Scientist: What is the target, and where does the binder sit?

Colleague: It is the hydrogenase assembly protein HupF, or possibly one domain of it. The site spans a helix and neighbouring strands. All structures and outcomes here are model predictions, with no binding measured.

Scientist: The target sequence is MSDSAAEIKGAAARLAAAMPSGGKHLTMEFGTVVGVHDTALDVMLHGAVVTVPMVRSCTGCIITDRAVILSQGPLAVCVGTMAAV

The starting design, an 89-residue minibinder, is MSKIEKVLEKLKDKEGEDEGTFKFEKKGKKITETLRVERTGKNKLTLTLTAEVNGETTSSTFTVKASEEEFLPALQIAFGINVARALNQ

The two are predicted to dock like this:
Amino acid sequence: MSDSAAEIKGAAARLAAAMPSGGKHLTMEFGTVVGVHDTALDVMLHGAVVTVPMVRSCTGCIITDRAVILSQGPLAVCVGTMAAV
Amino acid sequence: MSKIEKVLEKLKDKEGEDEGTFKFEKKGKKITETLRVERTGKNKLTLTLTAEVNGETTSSTFTVKASEEEFLPALQIAFGINVARALNQ
């Protein structure tokens, strides 16, 4: 089992715990990393750049990597990155 | 072909839906997770994950916006998230 999977599960659990009671409904979007900060990434989503916090496994990513962003309402986090082709 | 990958097989070139049921053990608990995938557009999926652990049910729904080559990672991530939720309940 990779460390990435464990970190994604942990980030998902924290996001889910922050949500109000009721069913869990998340949006998952893939975007391009256009900026890298200590604990956050700038990600291009459909022509807009958003700054999102990231899980530890994302800290080694570089600009042009694809980022996986989970969100619900105003809460968002990057839970993984993948190399661009 | 992975078990999760099979759920996408008939959705590669068209809209539609499919589902798979997965039984496994993690942290000493038996888990049954059902993954339902509906492809509603070239770049859009709706995922419904339902996990049963010790008679308790945990459900998550994801709206996914991704390119086709990102569908499999999306399913794998959603699957793992709902398992983690089920094990923390």

What do the binder mutations Thr46Asp, Ser60Gln and Lys65His do?

Colleague: Thr46 has no stable target contact, Ser60 grazes target Lys24, and Lys65 pairs with the target's strand backbone and salt-bridges its Glu29. The variant ranks higher and becomes the current lead. His65 keeps the pairing without the salt bridge, while Asp46 stays uninvolved. Gln60 hydrogen-bonds to the target backbone at Gly23 and Lys24, and binder Thr61 gains hydrogen bonds, plausibly securing that end of the strand.

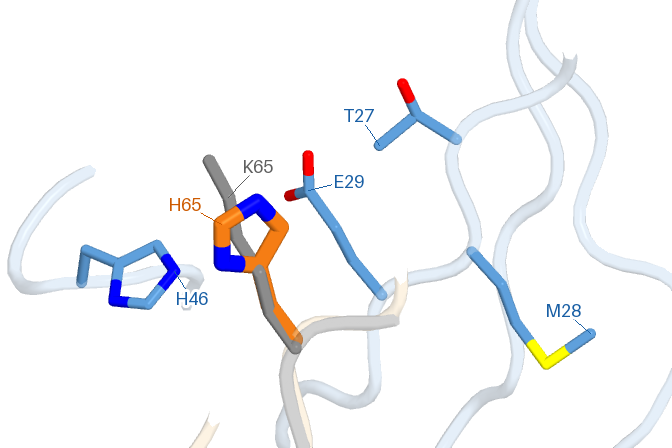
Lys65His near target Met28 and Glu29, with the old side chain gray, the new one orange and target residues blue. Dashes in these pictures mark polar contacts in a single prediction; the discussion ignores those that don't recur across predictions.

Scientist: What about Thr61Arg with Glu70Ile?

Colleague: Thr61, on the binder's fourth strand, hydrogen-bonds to target Lys24, His25 and Leu26. Glu70, on its second helix, lies against target Phe30 and salt-bridges Arg66. The pair underperforms badly in silico, with no reliable placement. Isoleucine cannot form that salt bridge, and arginine may be repelled by Lys24.

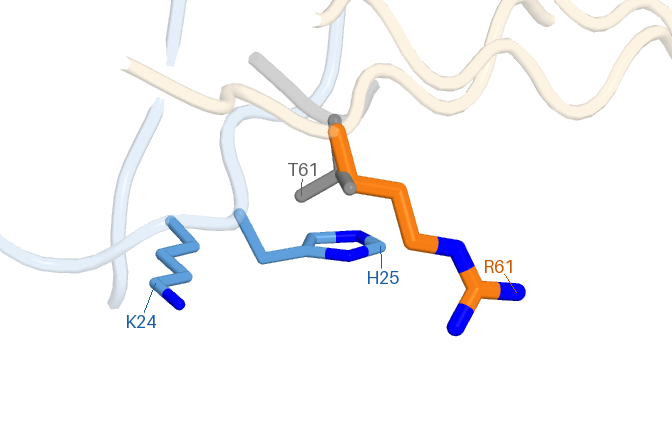
Thr61Arg beside target Lys24 and His25.

Scientist: And Thr50Ile, Gly80Ala and Ile81Val?

Colleague: Strand residue Thr50 lacks lasting target contacts. On the helix, Gly80 brushes target Lys9 and Ile81 rests on Ala12. The ranking is essentially unchanged, so the current lead stays. Val81 still reaches Ala12, and neither Ile50 nor Ala80 engages the target, which may explain the tie.

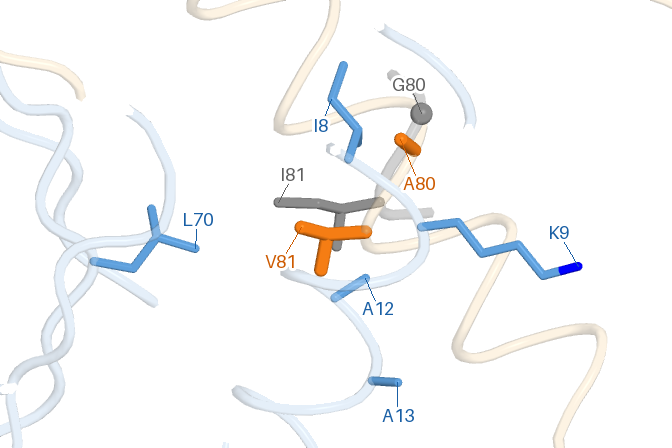
Ile81Val and Gly80Ala near target Lys9 and Ala12.

Scientist: Suppose Gly80Ala and Ile81Val come with Gln76Glu instead?

Colleague: Gln76, like Gly80, only skims target Lys9, while Ile81 meets Ala12. The calculation has no real preference, and the set is not kept. Glu76 and Ala80 pack against Lys9, without a salt bridge, and Val81 adds target Ala16. These extra contacts bring no evident gain.

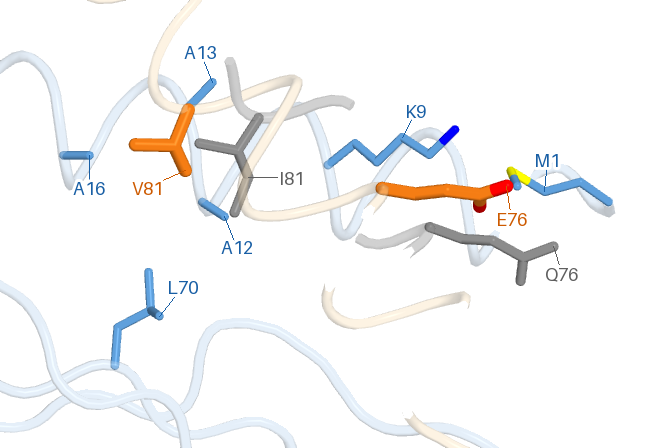
Ile81Val and Gln76Glu facing target Lys9, Ala12 and Ala16.

Scientist: How do Val64Pro and Ala74Ser fare?

Colleague: Strand residue Val64 lightly touches target Met28 and Phe30, and helix residue Ala74 sits on Phe30. The model finds this variant far less likely to bind and cannot place it confidently. Proline may distort the pairing strand, and serine brings a hydroxyl to a nonpolar patch.

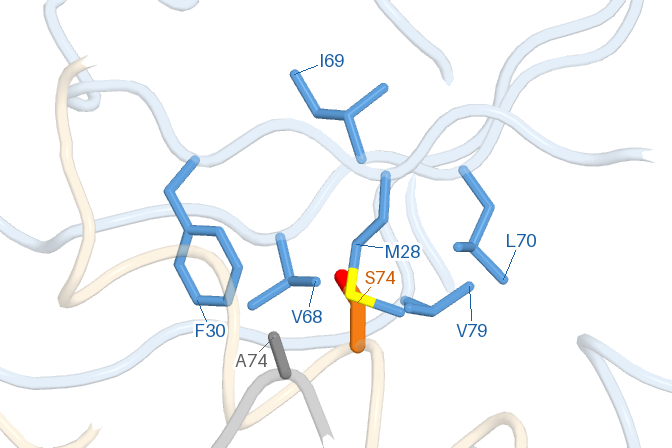
Ala74Ser, overlaid on the earlier pose, near target Met28 and Phe30.

Scientist: What happens with Glu70Gln, Ile77Met and Ala78Gly?

Colleague: Glu70 holds target Arg66 and Phe30, Ile77 nestles against Met28 and Val68, and Ala78 grazes Met28. The trio ranks much lower, with no dependable pose. Lost charge, a reshaped hydrophobic contact or a helix loosened by glycine could each contribute.

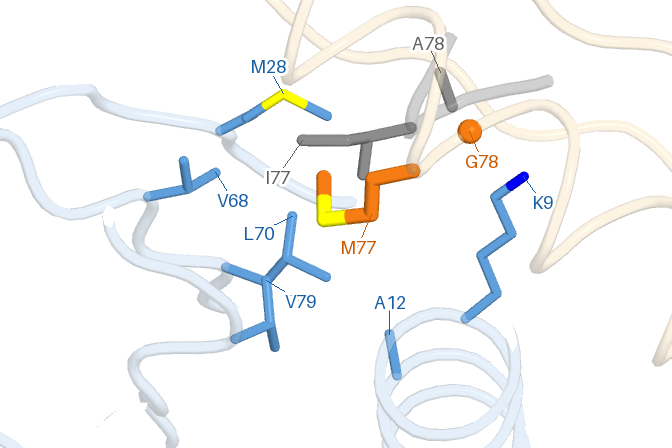
Ile77Met and Ala78Gly, overlaid on the earlier pose, near target Met28 and Val68.

Scientist: And Val64Leu, Glu70Asp and Ala78Gly?

Colleague: Val64 and Ala78 both skim target Met28, and Glu70 pairs with Arg66. The calculation strongly disfavors this set and leaves its position uncertain. Aspartate keeps the charge but may fall short of Arg66, though either companion mutation could be responsible.

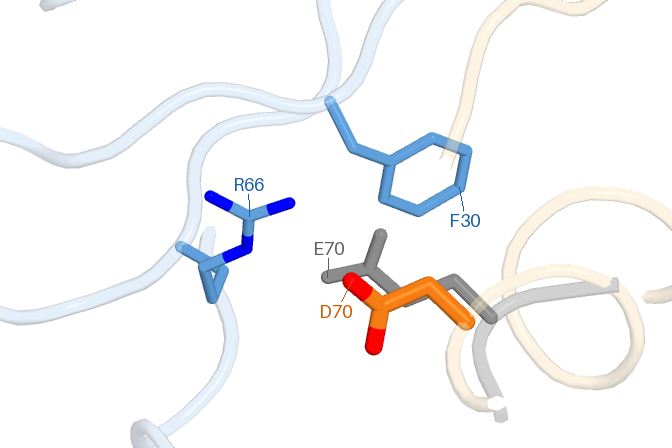
Glu70Asp, overlaid on the earlier pose, with target Phe30 and Arg66.

Scientist: What of Thr63Glu, Pro73Asp and Ala74Met?

Colleague: Thr63 hydrogen-bonds to target His25 and the backbone of Leu26 and Met28. Pro73 touches target Met82, and Ala74 touches Phe30. These mutations are predicted to weaken binding greatly, and no trustworthy pose emerges. Aspartate puts charge against a hydrophobic surface, and methionine may not fit where alanine does.

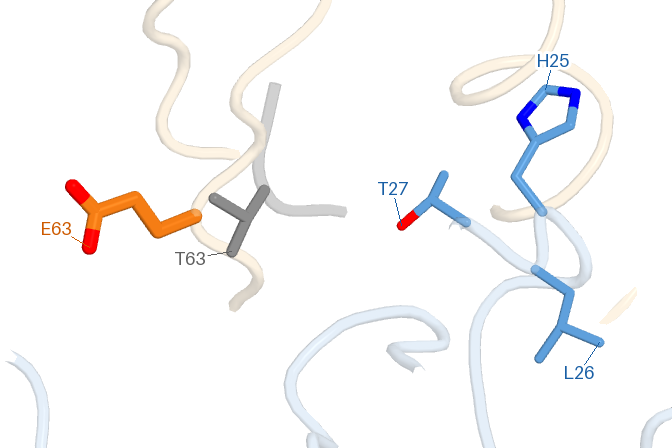
Thr63Glu alongside target His25, Leu26 and Thr27.

Scientist: How about Ser67Met and Pro73Leu?

Colleague: Ser67, in the loop before the helix, has no regular partner, and Pro73 leans on target Met82. This pair outperforms the current lead in silico and replaces it. Met67 lies against target Arg66, and Leu73 reaches Ala5, Phe30 and Met82. Fuller hydrophobic coverage probably helps, although the two effects cannot be separated.

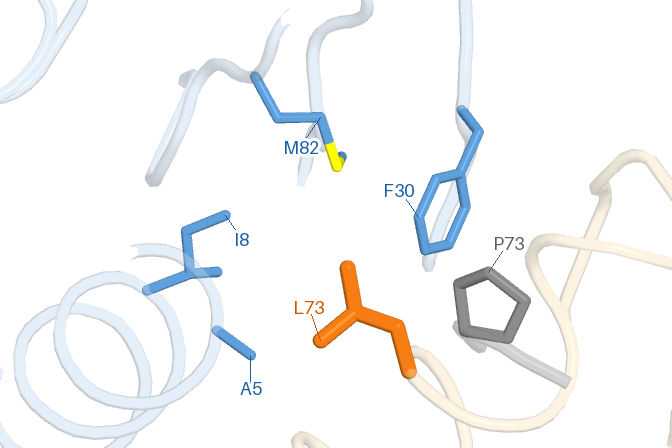
Pro73Leu among target Ala5, Phe30 and Met82.

Scientist: What do Glu70Trp and Ile77Tyr do?

Colleague: Glu70 still contacts target Phe30 and Arg66, and Ile77 now sits between Ile8 and Met28. The variant falls far lower in the ranking, without a credible pose. The rings may be too bulky, and the salt bridge is no longer possible.

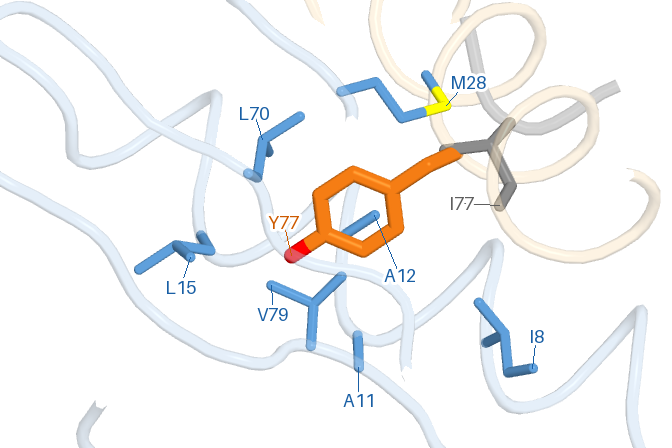
Ile77Tyr, overlaid on the earlier pose, near target Ile8 and Met28.

Scientist: And Gln60Met, Thr63Pro and Val64Ile, all on the strand?

Colleague: Gln60 bonds to the backbone of target Lys24 and touches Leu26. Thr63 bonds to His25, Leu26 and Met28, and Val64 brushes Met28 and Phe30. By the model, binding becomes much less likely. The pose shifts, Met60 keeps only its Leu26 packing, and binder Thr61 and Pro63 both lose their bonds to His25 and Leu26. Proline has no backbone NH to donate, so it plausibly unzips the pairing.

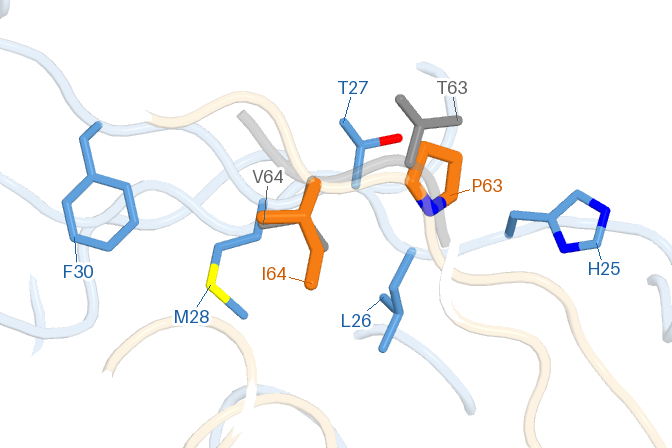
Thr63Pro and Val64Ile opposite target His25, Leu26 and Met28.

Scientist: What about Phe62His, Glu70Asp and Ala74Pro?

Colleague: Strand residue Phe62 covers target Leu26 and Met28, while Glu70 and Ala74 meet Phe30, with Glu70 also holding Arg66. The variant underperforms by a wide margin in silico. It docks differently, with His62 at target Thr51, Asp70 at His46, and Pro74 around Leu45 and Val50. A more polar ring and a proline within the helix may spoil the original fit.

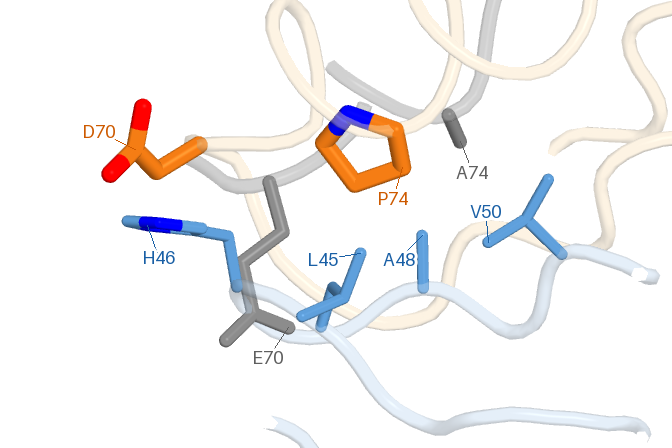
Ala74Pro and Glu70Asp near target Leu45, His46 and Val50, with the old binder overlaid on the new pose.

Scientist: Then Gln60Trp, Ala66Tyr and Glu70Tyr?

Colleague: Gln60 engages target Lys24 and Leu26. Loop residue Ala66 adjoins target Phe30, as does Glu70, the partner of Arg66. This combination is heavily disfavored by the calculation, and its docking is unresolved. Tyrosines could crowd Phe30 while also costing the salt bridge.

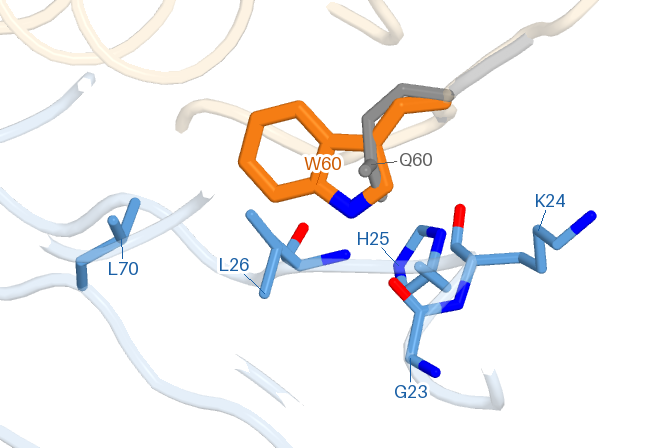
Gln60Trp, overlaid on the earlier pose, near target Lys24 and Leu26.

Scientist: How do Ala66Pro and Ile77Val compare?

Colleague: Ala66 touches target Phe30, and Ile77 touches Ile8 and Met28. The pair ranks far lower, with no convincing placement. Proline may bend the loop, and valine may underfill a space that isoleucine seems to match.

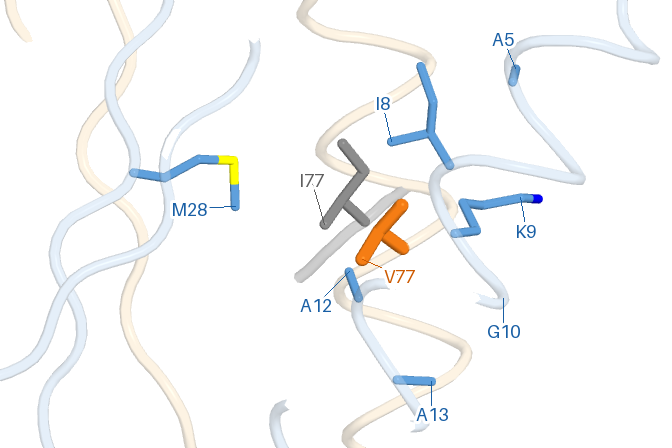
Ile77Val, overlaid on the earlier pose, near target Ile8, Ala12 and Met28.

Scientist: And Glu70Lys, Leu73Val and Ala84Leu?

Colleague: Glu70 pairs with target Arg66, Leu73 spans Ala5, Phe30 and Met82, and Ala84, further along the helix, meets Ala13. Predicted binding weakens sharply, and the model settles on no pose. Lysine would face a like charge, valine has less reach, and leucine may crowd Ala13.

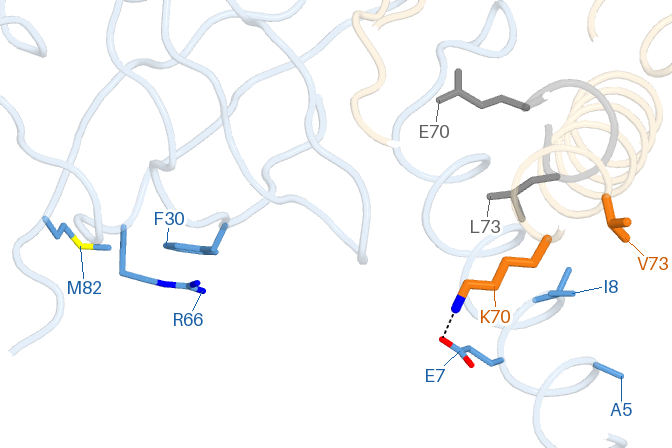
Leu73Val and Glu70Lys near target Phe30, Arg66 and Met82.

Scientist: What do Gln76Glu, Gly80Ala and Ile81Val do on the current lead?

Colleague: Here Gln76 grazes target Ala5 and Lys9, Gly80 grazes Ala13, and Ile81 contacts Ala12, Ala16 and Leu70. The set ranks higher and is kept. Glu76 now salt-bridges target Lys9, Ala80 packs against it, and Val81 retains Ala12. Binder Arg85 gains a bond to the backbone of target Gly22, though Gln60 and Leu73 lose some contacts. These mutations made no difference in an earlier round, so Met67 and Leu73 may set the helix up for the salt bridge.

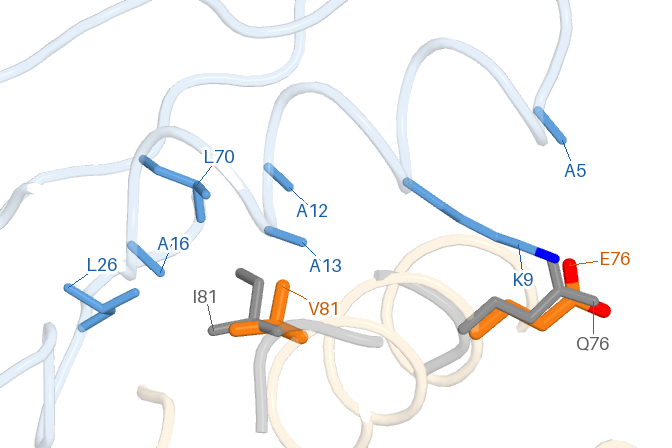
Ile81Val and Gln76Glu facing target Lys9, Ala12 and Ala16.

Scientist: Which design is best overall?

Colleague: That one, which ranks far higher than the start and has a confidently predicted interface. It carries Thr46Asp, Ser60Gln, Lys65His, Ser67Met, Pro73Leu, Gln76Glu, Gly80Ala and Ile81Val, giving MSKIEKVLEKLKDKEGEDEGTFKFEKKGKKITETLRVERTGKNKLDLTLTAEVNGETTSQTFTVHAMEEEFLLALEIAFAVNVARALNQ

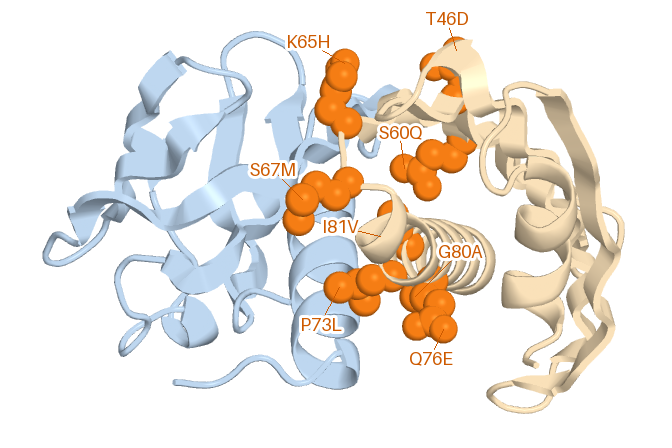
The final complex, with the target pale blue, the binder pale orange and side chains changed from the start as orange spheres.

Scientist: So what does this target want from a binder?

Colleague: The predictions favor a strand, through binder Thr61, Thr63 and His65, that pairs with the target backbone from Lys24 to Phe30, with hydrogen-bonding Gln60 at its end. They favor hydrophobic Phe62, Leu73 and Ile77 covering target Ile8, Leu26, Met28, Phe30 and Met82, and small Ala66 and Ala74 beside Phe30. Compact Ala80 and Val81 fit against the target helix. Glu70 and Glu76 answer the positive charges of target Arg66 and Lys9, with Met67 also resting on Arg66.

The predictions argue against proline in the pairing strand, bulky or polar replacements around target Phe30, and changing binder Glu70 or Ile77. Every round changes several residues, so each positional preference remains an inference.